This is the surface of a PadR-type transcription regulator, from a family of bacterial proteins that bind DNA. It poses a mixed chemical problem. Within a small area there are greasy helix side chains, a loop containing glycine, proline and tyrosine, an exposed tryptophan on a strand, and scattered charges of both signs. A binder must cover the greasy parts, satisfy the polar ones and keep its own charges away from like charges. The binder here is a 63-residue minibinder, and its changes were tried in rounds, each made on the running best. Every structure and every outcome below was computed by a predictive model, and none has been tested at the bench.

The target's sequence: MLTLKQDHSELVVLSVLAIGPSYGYAISKDIAARSDGHFKLSPSGMYPLLTKLEKNGLVTTGWEEVKAAGADPDSTGRRRKWYTLSDKGHKQLTKRIEHHRQVQSILDGFVMPSNQSAPESELANG

The starting binder's sequence: MPSYEELYREVERILARFRGTPMGRAARRQQEWYRRNVARGREPRRFARWARNVVRFFRRRRQ

Predicted starting complex, target first:
Amino acid sequence: MLTLKQDHSELVVLSVLAIGPSYGYAISKDIAARSDGHFKLSPSGMYPLLTKLEKNGLVTTGWEEVKAAGADPDSTGRRRKWYTLSDKGHKQLTKRIEHHRQVQSILDGFVMPSNQSAPESELANG
Amino acid sequence: MPSYEELYREVERILARFRGTPMGRAARRQQEWYRRNVARGREPRRFARWARNVVRFFRRRRQ
Repeated sequence: MLTLKQDHSELVVLSVLAIGPSYGYAISKDIAARSDGHFKLSPSGMYPLLTKLEKNGLVTTGWEEVKAAGADPDSTGRRRKWYTLSDKGHKQLTKRIEHHRQVQSILDGFVMPSNQSAPESELANG
Repeated sequence: MPSYEELYREVERILARFRGTPMGRAARRQQEWYRRNVARGREPRRFARWARNVVRFFRRRRQ
């Protein structure tokens, strides 16, 4: 099981919401399933993160009344918060994916054991 | 193998049943974002995955 830093956790949550609207618990389950259990985002970590994304305008939320089987129609004690990716959220996700790719490409140039590049020709005053 | 147009129309049909709801309006904003910002030929798998998930999500929430 891996623990991701907040920026990566945000990227993953945004990516899940890009697939469609969801509830918080379902987001957590989808993250675990899609990472083959290697990454889990607990409710105590996920809900503050979703709140931050909503405050920043990246996620749109609302409430849905949830009626259990046999529930009194006049009961309003159960509501479920749904989350979707906003237009700004889609744009931010795209930028973050590109930024992640760019950082990985740059880091690979430093940390790979030179399988990919001989420094003999490309590093002249580069 | 549904086309972009077939998937788009399917999403429109199911979202029509949720037109007056905040969740339906949010999903329609996502659909419009895909129409404006993701060209059909460049990201067909991403749109298709979104469309199927939206249909599945709303079918479980009978209006």

The starting binder meets the target with its second and third helices and the loop after them. On helix 2, Met23 and Ala26 lie against the target's Trp82, Trp33 covers Asp87 and His90, and the side chains of Gln30 and Tyr34 hydrogen-bond to the target's backbone at Leu17 and Ala18. On helix 3, Arg49, Trp50 and Asn53 gather around the target's Ile19, and Phe57 covers Pro21, Ser22 and Tyr23. In the loop, Arg61 forms a salt bridge with the target's Glu64 and a hydrogen bond with Tyr23.

The first round made three changes on helix 3: Arg46 to Met, Asn53 to Gly and Phe57 to Leu. Arg46 had only grazed the target's Leu93, Asn53 had hydrogen-bonded to the backbone of Ile19, and Phe57 had covered the loop at Pro21 to Tyr23. Benchmarked against the running best, the triple variant was predicted to rank lower for binding, so the start was kept. The model gave no trustworthy placement for it, so there are no new contacts to read. Glycine has no side chain to replace asparagine's hydrogen bond, which may have contributed, but the three effects cannot be separated.

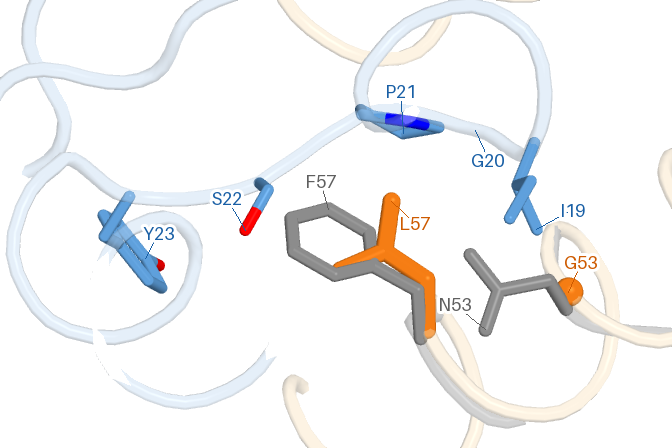
Phe57 to Leu and Asn53 to Gly, with old side chains in gray, new ones in orange and the target's Ile19, Gly20, Pro21, Ser22 and Tyr23 in blue; the variant is laid onto the earlier design's pose. Here and below, any dashes link polar atoms that lie close in one sampled model; the discussion ignores those that don't recur across predictions.

The second round changed Tyr34 to Asn. On helix 2, Tyr34 had hydrogen-bonded to the target's backbone at Ala18 and rested its ring on His90. In the Asn34 variant, recognition of the target was predicted to be poorer, and the change was dropped. Again the binder did not settle into a reliable pose. Asparagine is polar but small and has no aromatic ring, so it probably could not replace tyrosine's cover over His90.

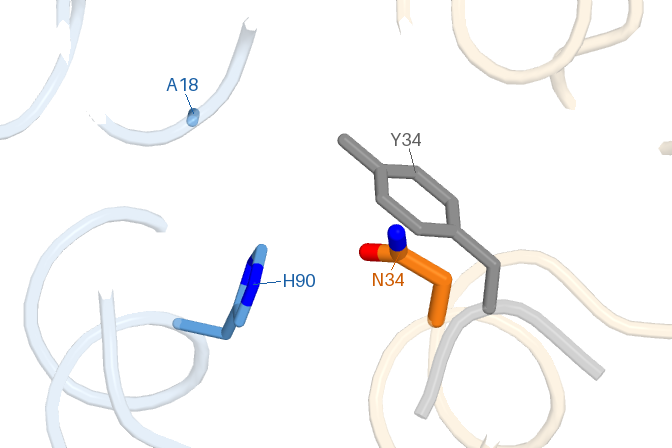
Tyr34 to Asn beside the target's Ala18 and His90, with the variant laid onto the earlier design's pose.

The third round tested position 53 alone, changing Asn53 to Leu. The asparagine both touched the target's Ile19 and hydrogen-bonded to its backbone. Carrying Leu53, the binder was, in relation to the running best, predicted to be impaired in binding, and the start stayed in place. No dependable pose emerged. Leucine is greasy enough to sit near an isoleucine but cannot form a side-chain hydrogen bond, and that loss is the likeliest reason.

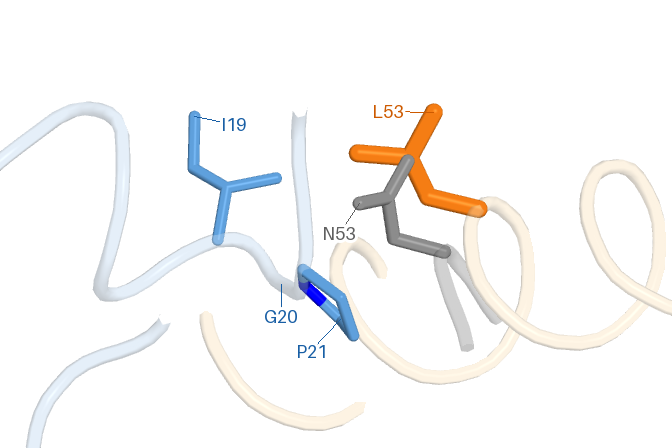
Asn53 to Leu near the target's Ile19, Gly20 and Pro21.

The fourth round changed Phe57 to Ile, toward the end of helix 3, where the phenylalanine covered the target's Pro21, Ser22 and Tyr23. The likely effect of this change, according to the model, was that binding got weaker, so it was not carried forward. The variant's position on the target was too uncertain to read. Isoleucine keeps the greasy character but loses the flat aromatic ring, which may matter beside a proline and a tyrosine.

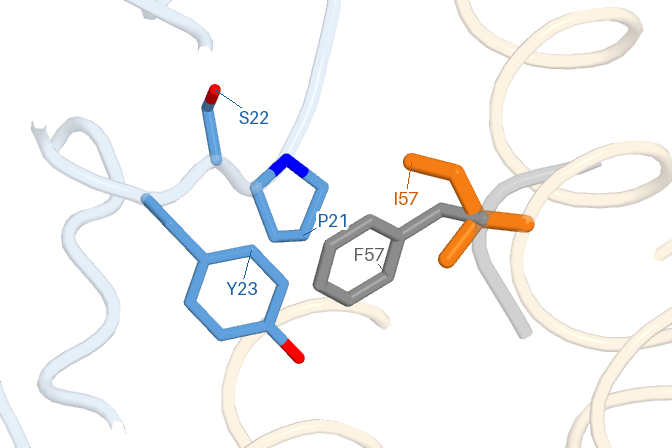
Phe57 to Ile against the target's Pro21, Ser22 and Tyr23.

The fifth round combined Met23 to Ile, Arg46 to His and Phe57 to Arg. Met23 had lain on the target's Trp82, Arg46 had only brushed Leu93, and Phe57 had covered the loop. The verdict on the trio was a predicted reduction in binding, and the start remained the running best. No confident placement was found. Putting a charged side chain where an aromatic one had covered the loop is a plausible cause, though the other two changes may share the blame.

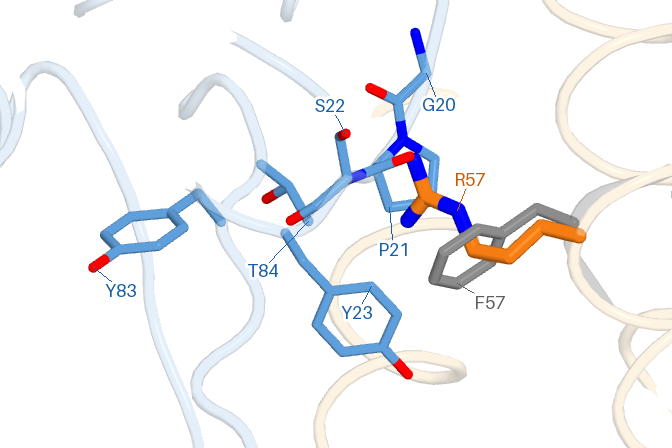
Phe57 to Arg near the target's Gly20, Pro21, Ser22, Tyr23, Tyr83 and Thr84, with the variant laid onto the earlier design's pose.

The sixth round changed Phe57 to Leu by itself, testing alone a change first seen in the opening trio. The phenylalanine's partners were the target's Pro21, Ser22 and Tyr23. Benchmarked against the running best, the Leu57 variant was predicted to rank lower for binding, and it was set aside. It too lacked a reliable pose. Like isoleucine, leucine is greasy but not aromatic, which again suggests that the ring itself is useful here.

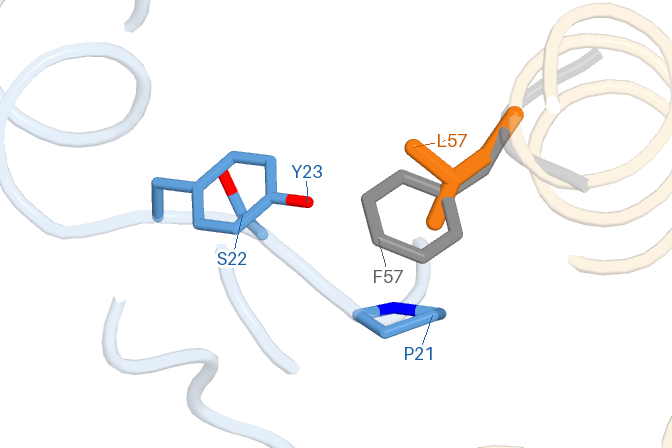
Phe57 to Leu by the target's Pro21, Ser22 and Tyr23, with the variant laid onto the earlier design's pose.

The seventh round changed Gln30 to Arg. In the middle of helix 2, Gln30 used its side chain to hydrogen-bond to the target's backbone at Leu17. In the Arg30 variant, recognition of the target was predicted to be poorer, and glutamine was retained. The model could not place the variant with confidence. Arginine can also form hydrogen bonds, so its greater length and its positive charge are the more likely difficulties.

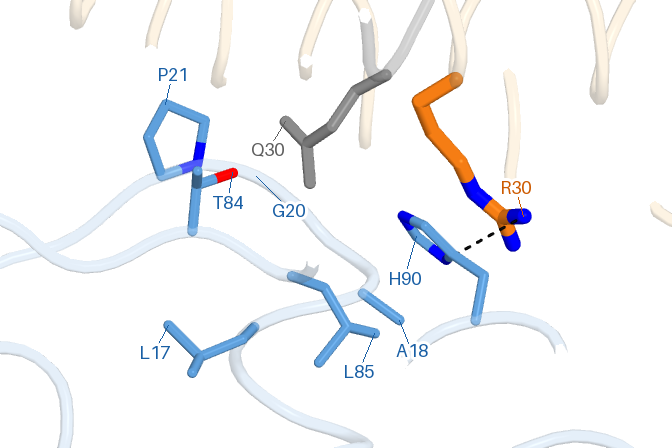
Gln30 to Arg among the target's Leu17, Ala18, Gly20, Pro21, Thr84, Leu85 and His90.

The eighth round changed Trp50 to Phe. Trp50 sits on helix 3 and had rested on the target's Ile19. Carrying Phe50, the binder was, in relation to the running best, predicted to be greatly improved in binding, and it became the new running best. Phe50 touched both Ile19 and Gly20. Elsewhere, Met23 and Ala27 reached the target's Pro21 and Ala26 reached Thr84, while Arg61 rested less closely on Glu64. A smaller aromatic ring may have let the helices sit closer to the target.

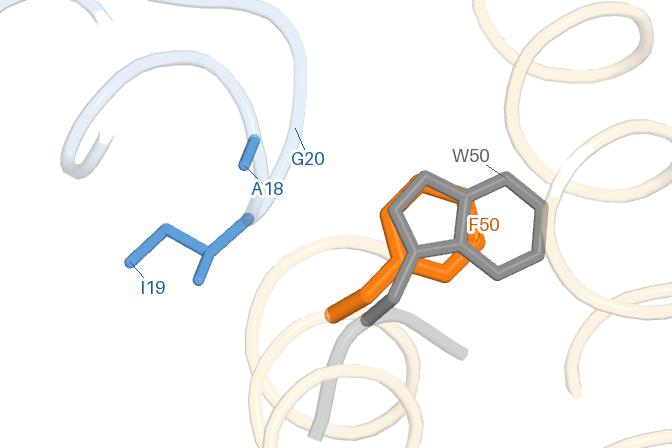
Trp50 to Phe over the target's Ala18, Ile19 and Gly20.

The ninth round, built on the Phe50 binder, combined Tyr8 to Phe, Arg45 to Leu and Arg46 to Phe. Tyr8 and Arg45 had no steady contact with the target, while Arg46 lay against Ala18. The likely effect of the three together, by the model's estimate, was that binding got weaker, so the running best stood. Phe46 did gain greasy contacts with the target's Ser15, Ala18, Leu93 and Ile97. However, Phe58 lost Pro21 and Arg61 lost its hydrogen bond to Tyr23, so the gain at one end may have been paid for at the other.

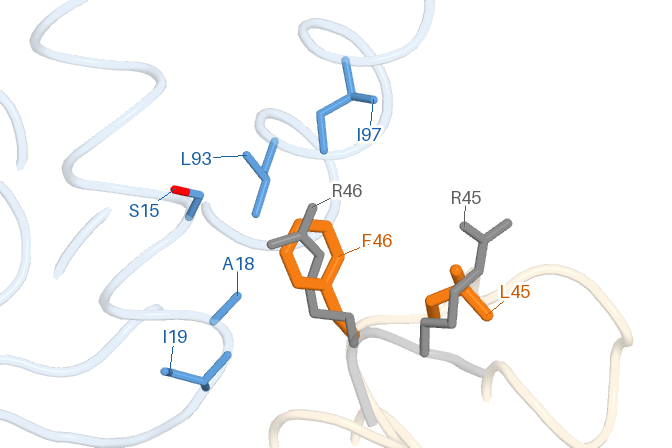
Arg46 to Phe and Arg45 to Leu near the target's Ser15, Ala18, Ile19, Leu93 and Ile97.

The tenth round combined Gln30 to Ser, Phe50 to Tyr and Phe57 to Leu. By now Gln30 hydrogen-bonded to the target's Thr84 and His90 as well as to the Leu17 backbone, Phe50 covered Ile19 and Gly20, and Phe57 lay on Tyr23. The verdict on this trio was a large predicted reduction in binding, and none of it was kept. The pose was not dependable. Serine is much shorter than glutamine and may not reach the same partners, but the share of each change is unknown.

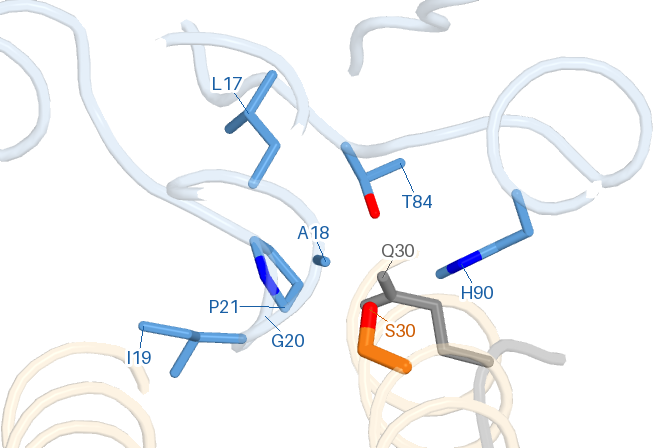
Gln30 to Ser near the target's Leu17, Ala18, Ile19, Gly20, Pro21, Thr84 and His90.

The eleventh round made three changes on helix 2: Ala27 to Thr, Gln31 to Leu and Trp33 to Tyr. Ala27 touched the target's Pro21, Gln31 had no steady contact, and Trp33 covered Asp87 and His90. Benchmarked against the running best, this variant was predicted to rank higher for binding, and it became the new running best. Thr27 kept Pro21, Leu31 still touched nothing steadily, and Tyr33 kept His90 but not Asp87. Pro22 gained Trp82, while Gln30 lost its bond to Thr84. These modest exchanges do not explain the improvement, nor do they show which change earned it.

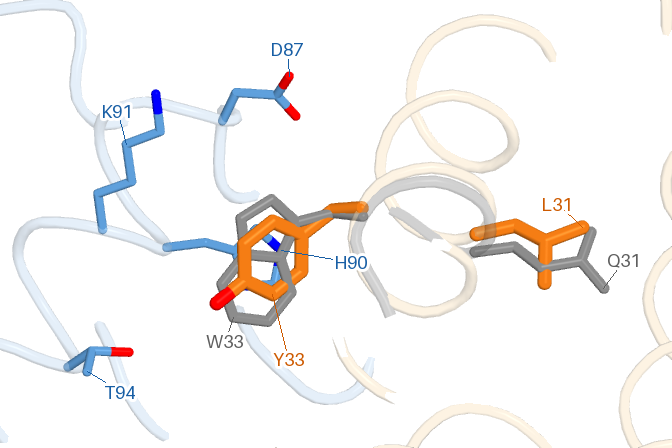
Trp33 to Tyr and Gln31 to Leu near the target's Asp87, His90, Lys91 and Thr94.

The twelfth round combined Met23 to Pro, Arg46 to Phe and Phe57 to Arg. Met23 lay on the target's Pro21 and Trp82, Arg46 made only faint contacts around Ala18 and Leu93, and Phe57 covered Pro21 and Tyr23. In this variant, recognition of the target was predicted to be far poorer, and the running best was unchanged. Pro23 kept Trp82, Phe46 made fuller greasy contact, and Arg57 hydrogen-bonded to Tyr23 and to the backbone of Pro21. Yet Phe58 lost Pro21 and Arg61 lost Tyr23. The new hydrogen bonds evidently did not make up for the whole set of losses.

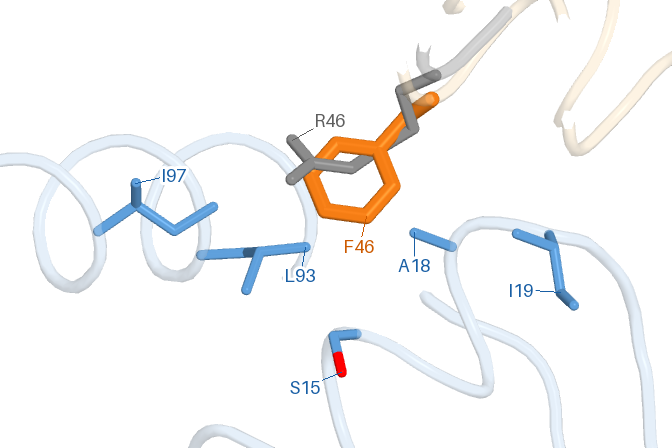
Arg46 to Phe beside the target's Ser15, Ala18, Ile19, Leu93 and Ile97.

The thirteenth round combined Gln30 to Ala, Arg36 to Trp and Arg49 to Tyr. Gln30 hydrogen-bonded to the Leu17 backbone and to His90, Arg36 formed a salt bridge with the target's Asp87, and Arg49 sat near the like-charged Arg34. Carrying all three, the binder was, in relation to the running best, predicted to be severely impaired in binding, and they were rejected. No trustworthy pose was available. Alanine cannot form glutamine's side-chain hydrogen bonds and tryptophan cannot form arginine's salt bridge, so either loss could have contributed.

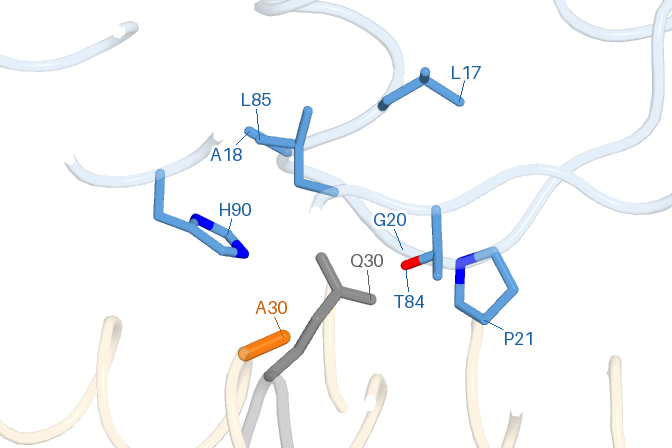
Gln30 to Ala near the target's Leu17, Ala18, Gly20, Pro21, Thr84, Leu85 and His90.

The fourteenth round changed Gln30 to Tyr alone, at the same site of hydrogen bonds to the Leu17 backbone and His90. The likely effect, as modelled, was that binding got much weaker, and glutamine stayed. Tyr30 actually touched more of the target, including Leu17, Ala18, Gly20, Thr84 and His90, and hydrogen-bonded to the backbone of Leu17 and Leu85. But Thr27 lost Pro21, Tyr34 lost its contact with His90, and Arg36 lost its salt bridge with Asp87. The bulkier side chain probably displaced its neighbors.

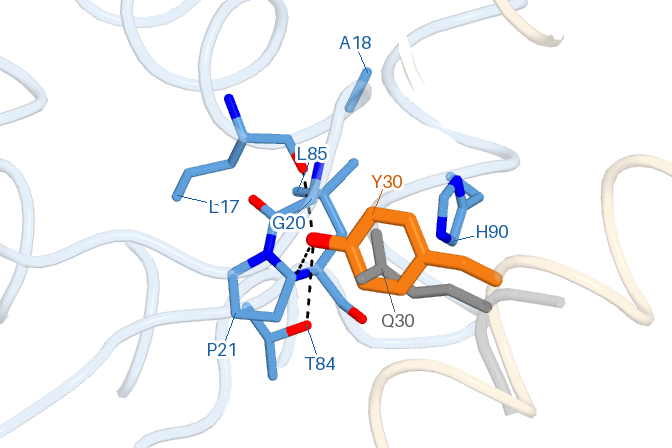
Gln30 to Tyr among the target's Leu17, Ala18, Gly20, Pro21, Thr84, Leu85 and His90.

The fifteenth round changed Phe50 to His, where the phenylalanine covered the target's Ile19 and Gly20. The verdict was a large predicted reduction in binding, so Phe50 remained. His50 hydrogen-bonded to the backbone of Ile19, but the greasy contact was gone, and Pro22, Met23 and Ala26 each lost a contact on the strand and loop side. A more polar ring seems a poor exchange against an isoleucine.

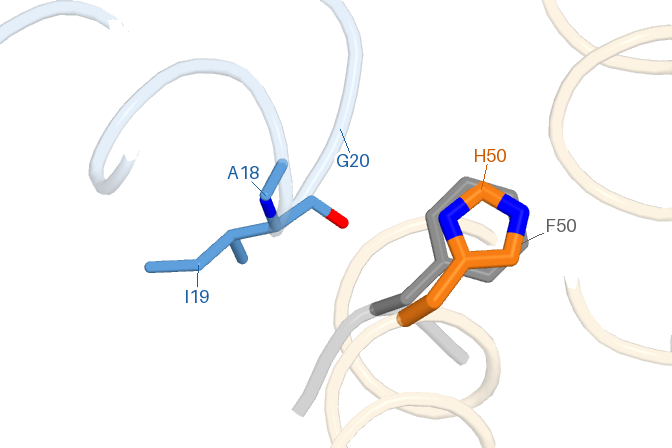
Phe50 to His over the target's Ala18, Ile19 and Gly20.

The sixteenth round changed Asn53 to Pro, once more removing the residue that touched Ile19 and hydrogen-bonded to its backbone. Benchmarked against the running best, the Pro53 variant was predicted to rank far lower for binding, and it was not adopted. Pro53 made only slight contact with Ile19, and Pro22 drew away from Trp82. Proline's side chain cannot form a hydrogen bond, which is the simplest explanation and also fits the leucine result.

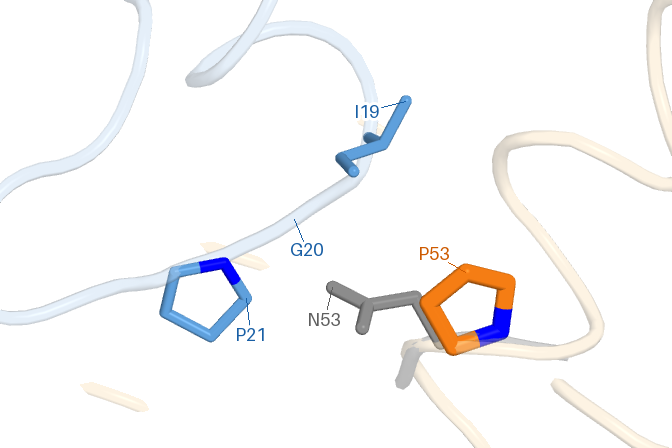
Asn53 to Pro near the target's Ile19, Gly20 and Pro21.

The seventeenth round changed Arg46 to Phe alone. The arginine only skimmed the target's Ala18, Ile19, Leu93 and Ile97. In the Phe46 variant, recognition of the target was predicted to be intact, about equal to the running best, which therefore kept its place. Phe46 rested firmly on Ser15, Ala18, Leu93 and Ile97, and Arg49 gained contact with Ile19. The contacts alone do not explain why this brought no predicted gain.

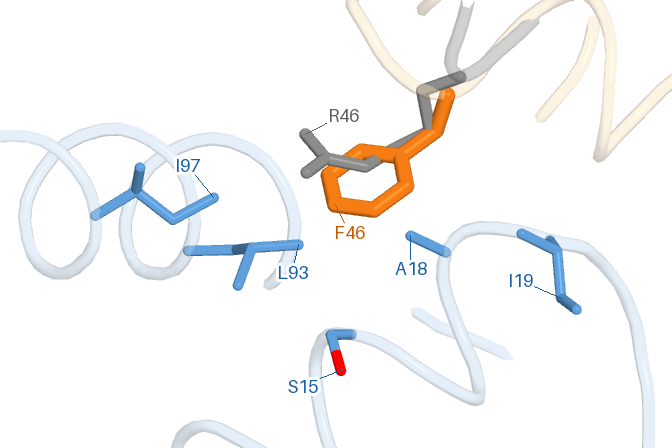
Arg46 to Phe against the target's Ser15, Ala18, Ile19, Leu93 and Ile97.

The overall best was therefore the binder from the eleventh round, which carries Trp50 to Phe together with Ala27 to Thr, Gln31 to Leu and Trp33 to Tyr. It was predicted to bind far better than the start.

The best binder's sequence: MPSYEELYREVERILARFRGTPMGRATRRQLEYYRRNVARGREPRRFARFARNVVRFFRRRRQ

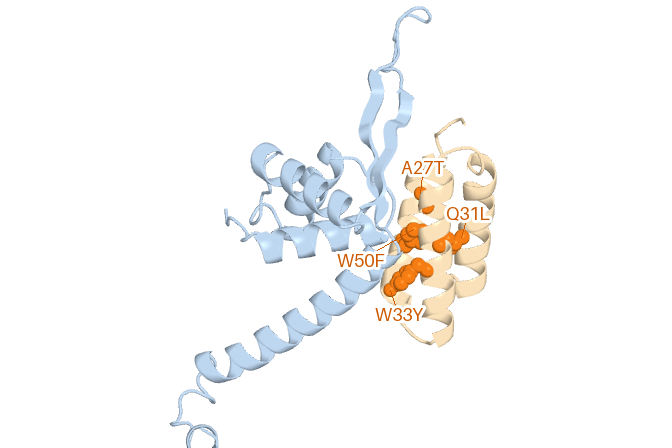
The whole final complex, with the target in pale blue, the binder in pale orange and the side chains that differ from the start as orange spheres.

Taken together, the predictions favor a binder that covers the target's Ile19 and Pro21 to Tyr23 loop with aromatic side chains and reaches the nearby backbone with well-sized polar ones. Position 50 favors phenylalanine: tryptophan ranked far lower, histidine alone did badly, and tyrosine failed only in company, so it is less certain. Position 57 also favors phenylalanine, since leucine and isoleucine each fell short alone, while arginine was tried only in combinations. Position 53 favors asparagine, whose side chain hydrogen-bonds to the Ile19 backbone; leucine and proline both lost ground alone.

Position 30 favors glutamine, because arginine and tyrosine each did worse alone, and serine and alanine failed within groups. Position 34 favors tyrosine over asparagine, the only alternative tried. Position 46 is more tolerant, accepting arginine or phenylalanine about equally. The threonine, leucine and tyrosine at 27, 31 and 33 are favored as a set, with no way to say which matters most. Arg36 and Arg61 face the acidic Asp87 and Glu64, so their positive charges look worth keeping, though neither was tested alone. What to avoid is bulk or charge at position 30, loss of the aromatic ring at 57, and loss of the hydrogen-bonding side chain at 53. Added contacts are also no guarantee, since Tyr30 gained several and still ranked far lower.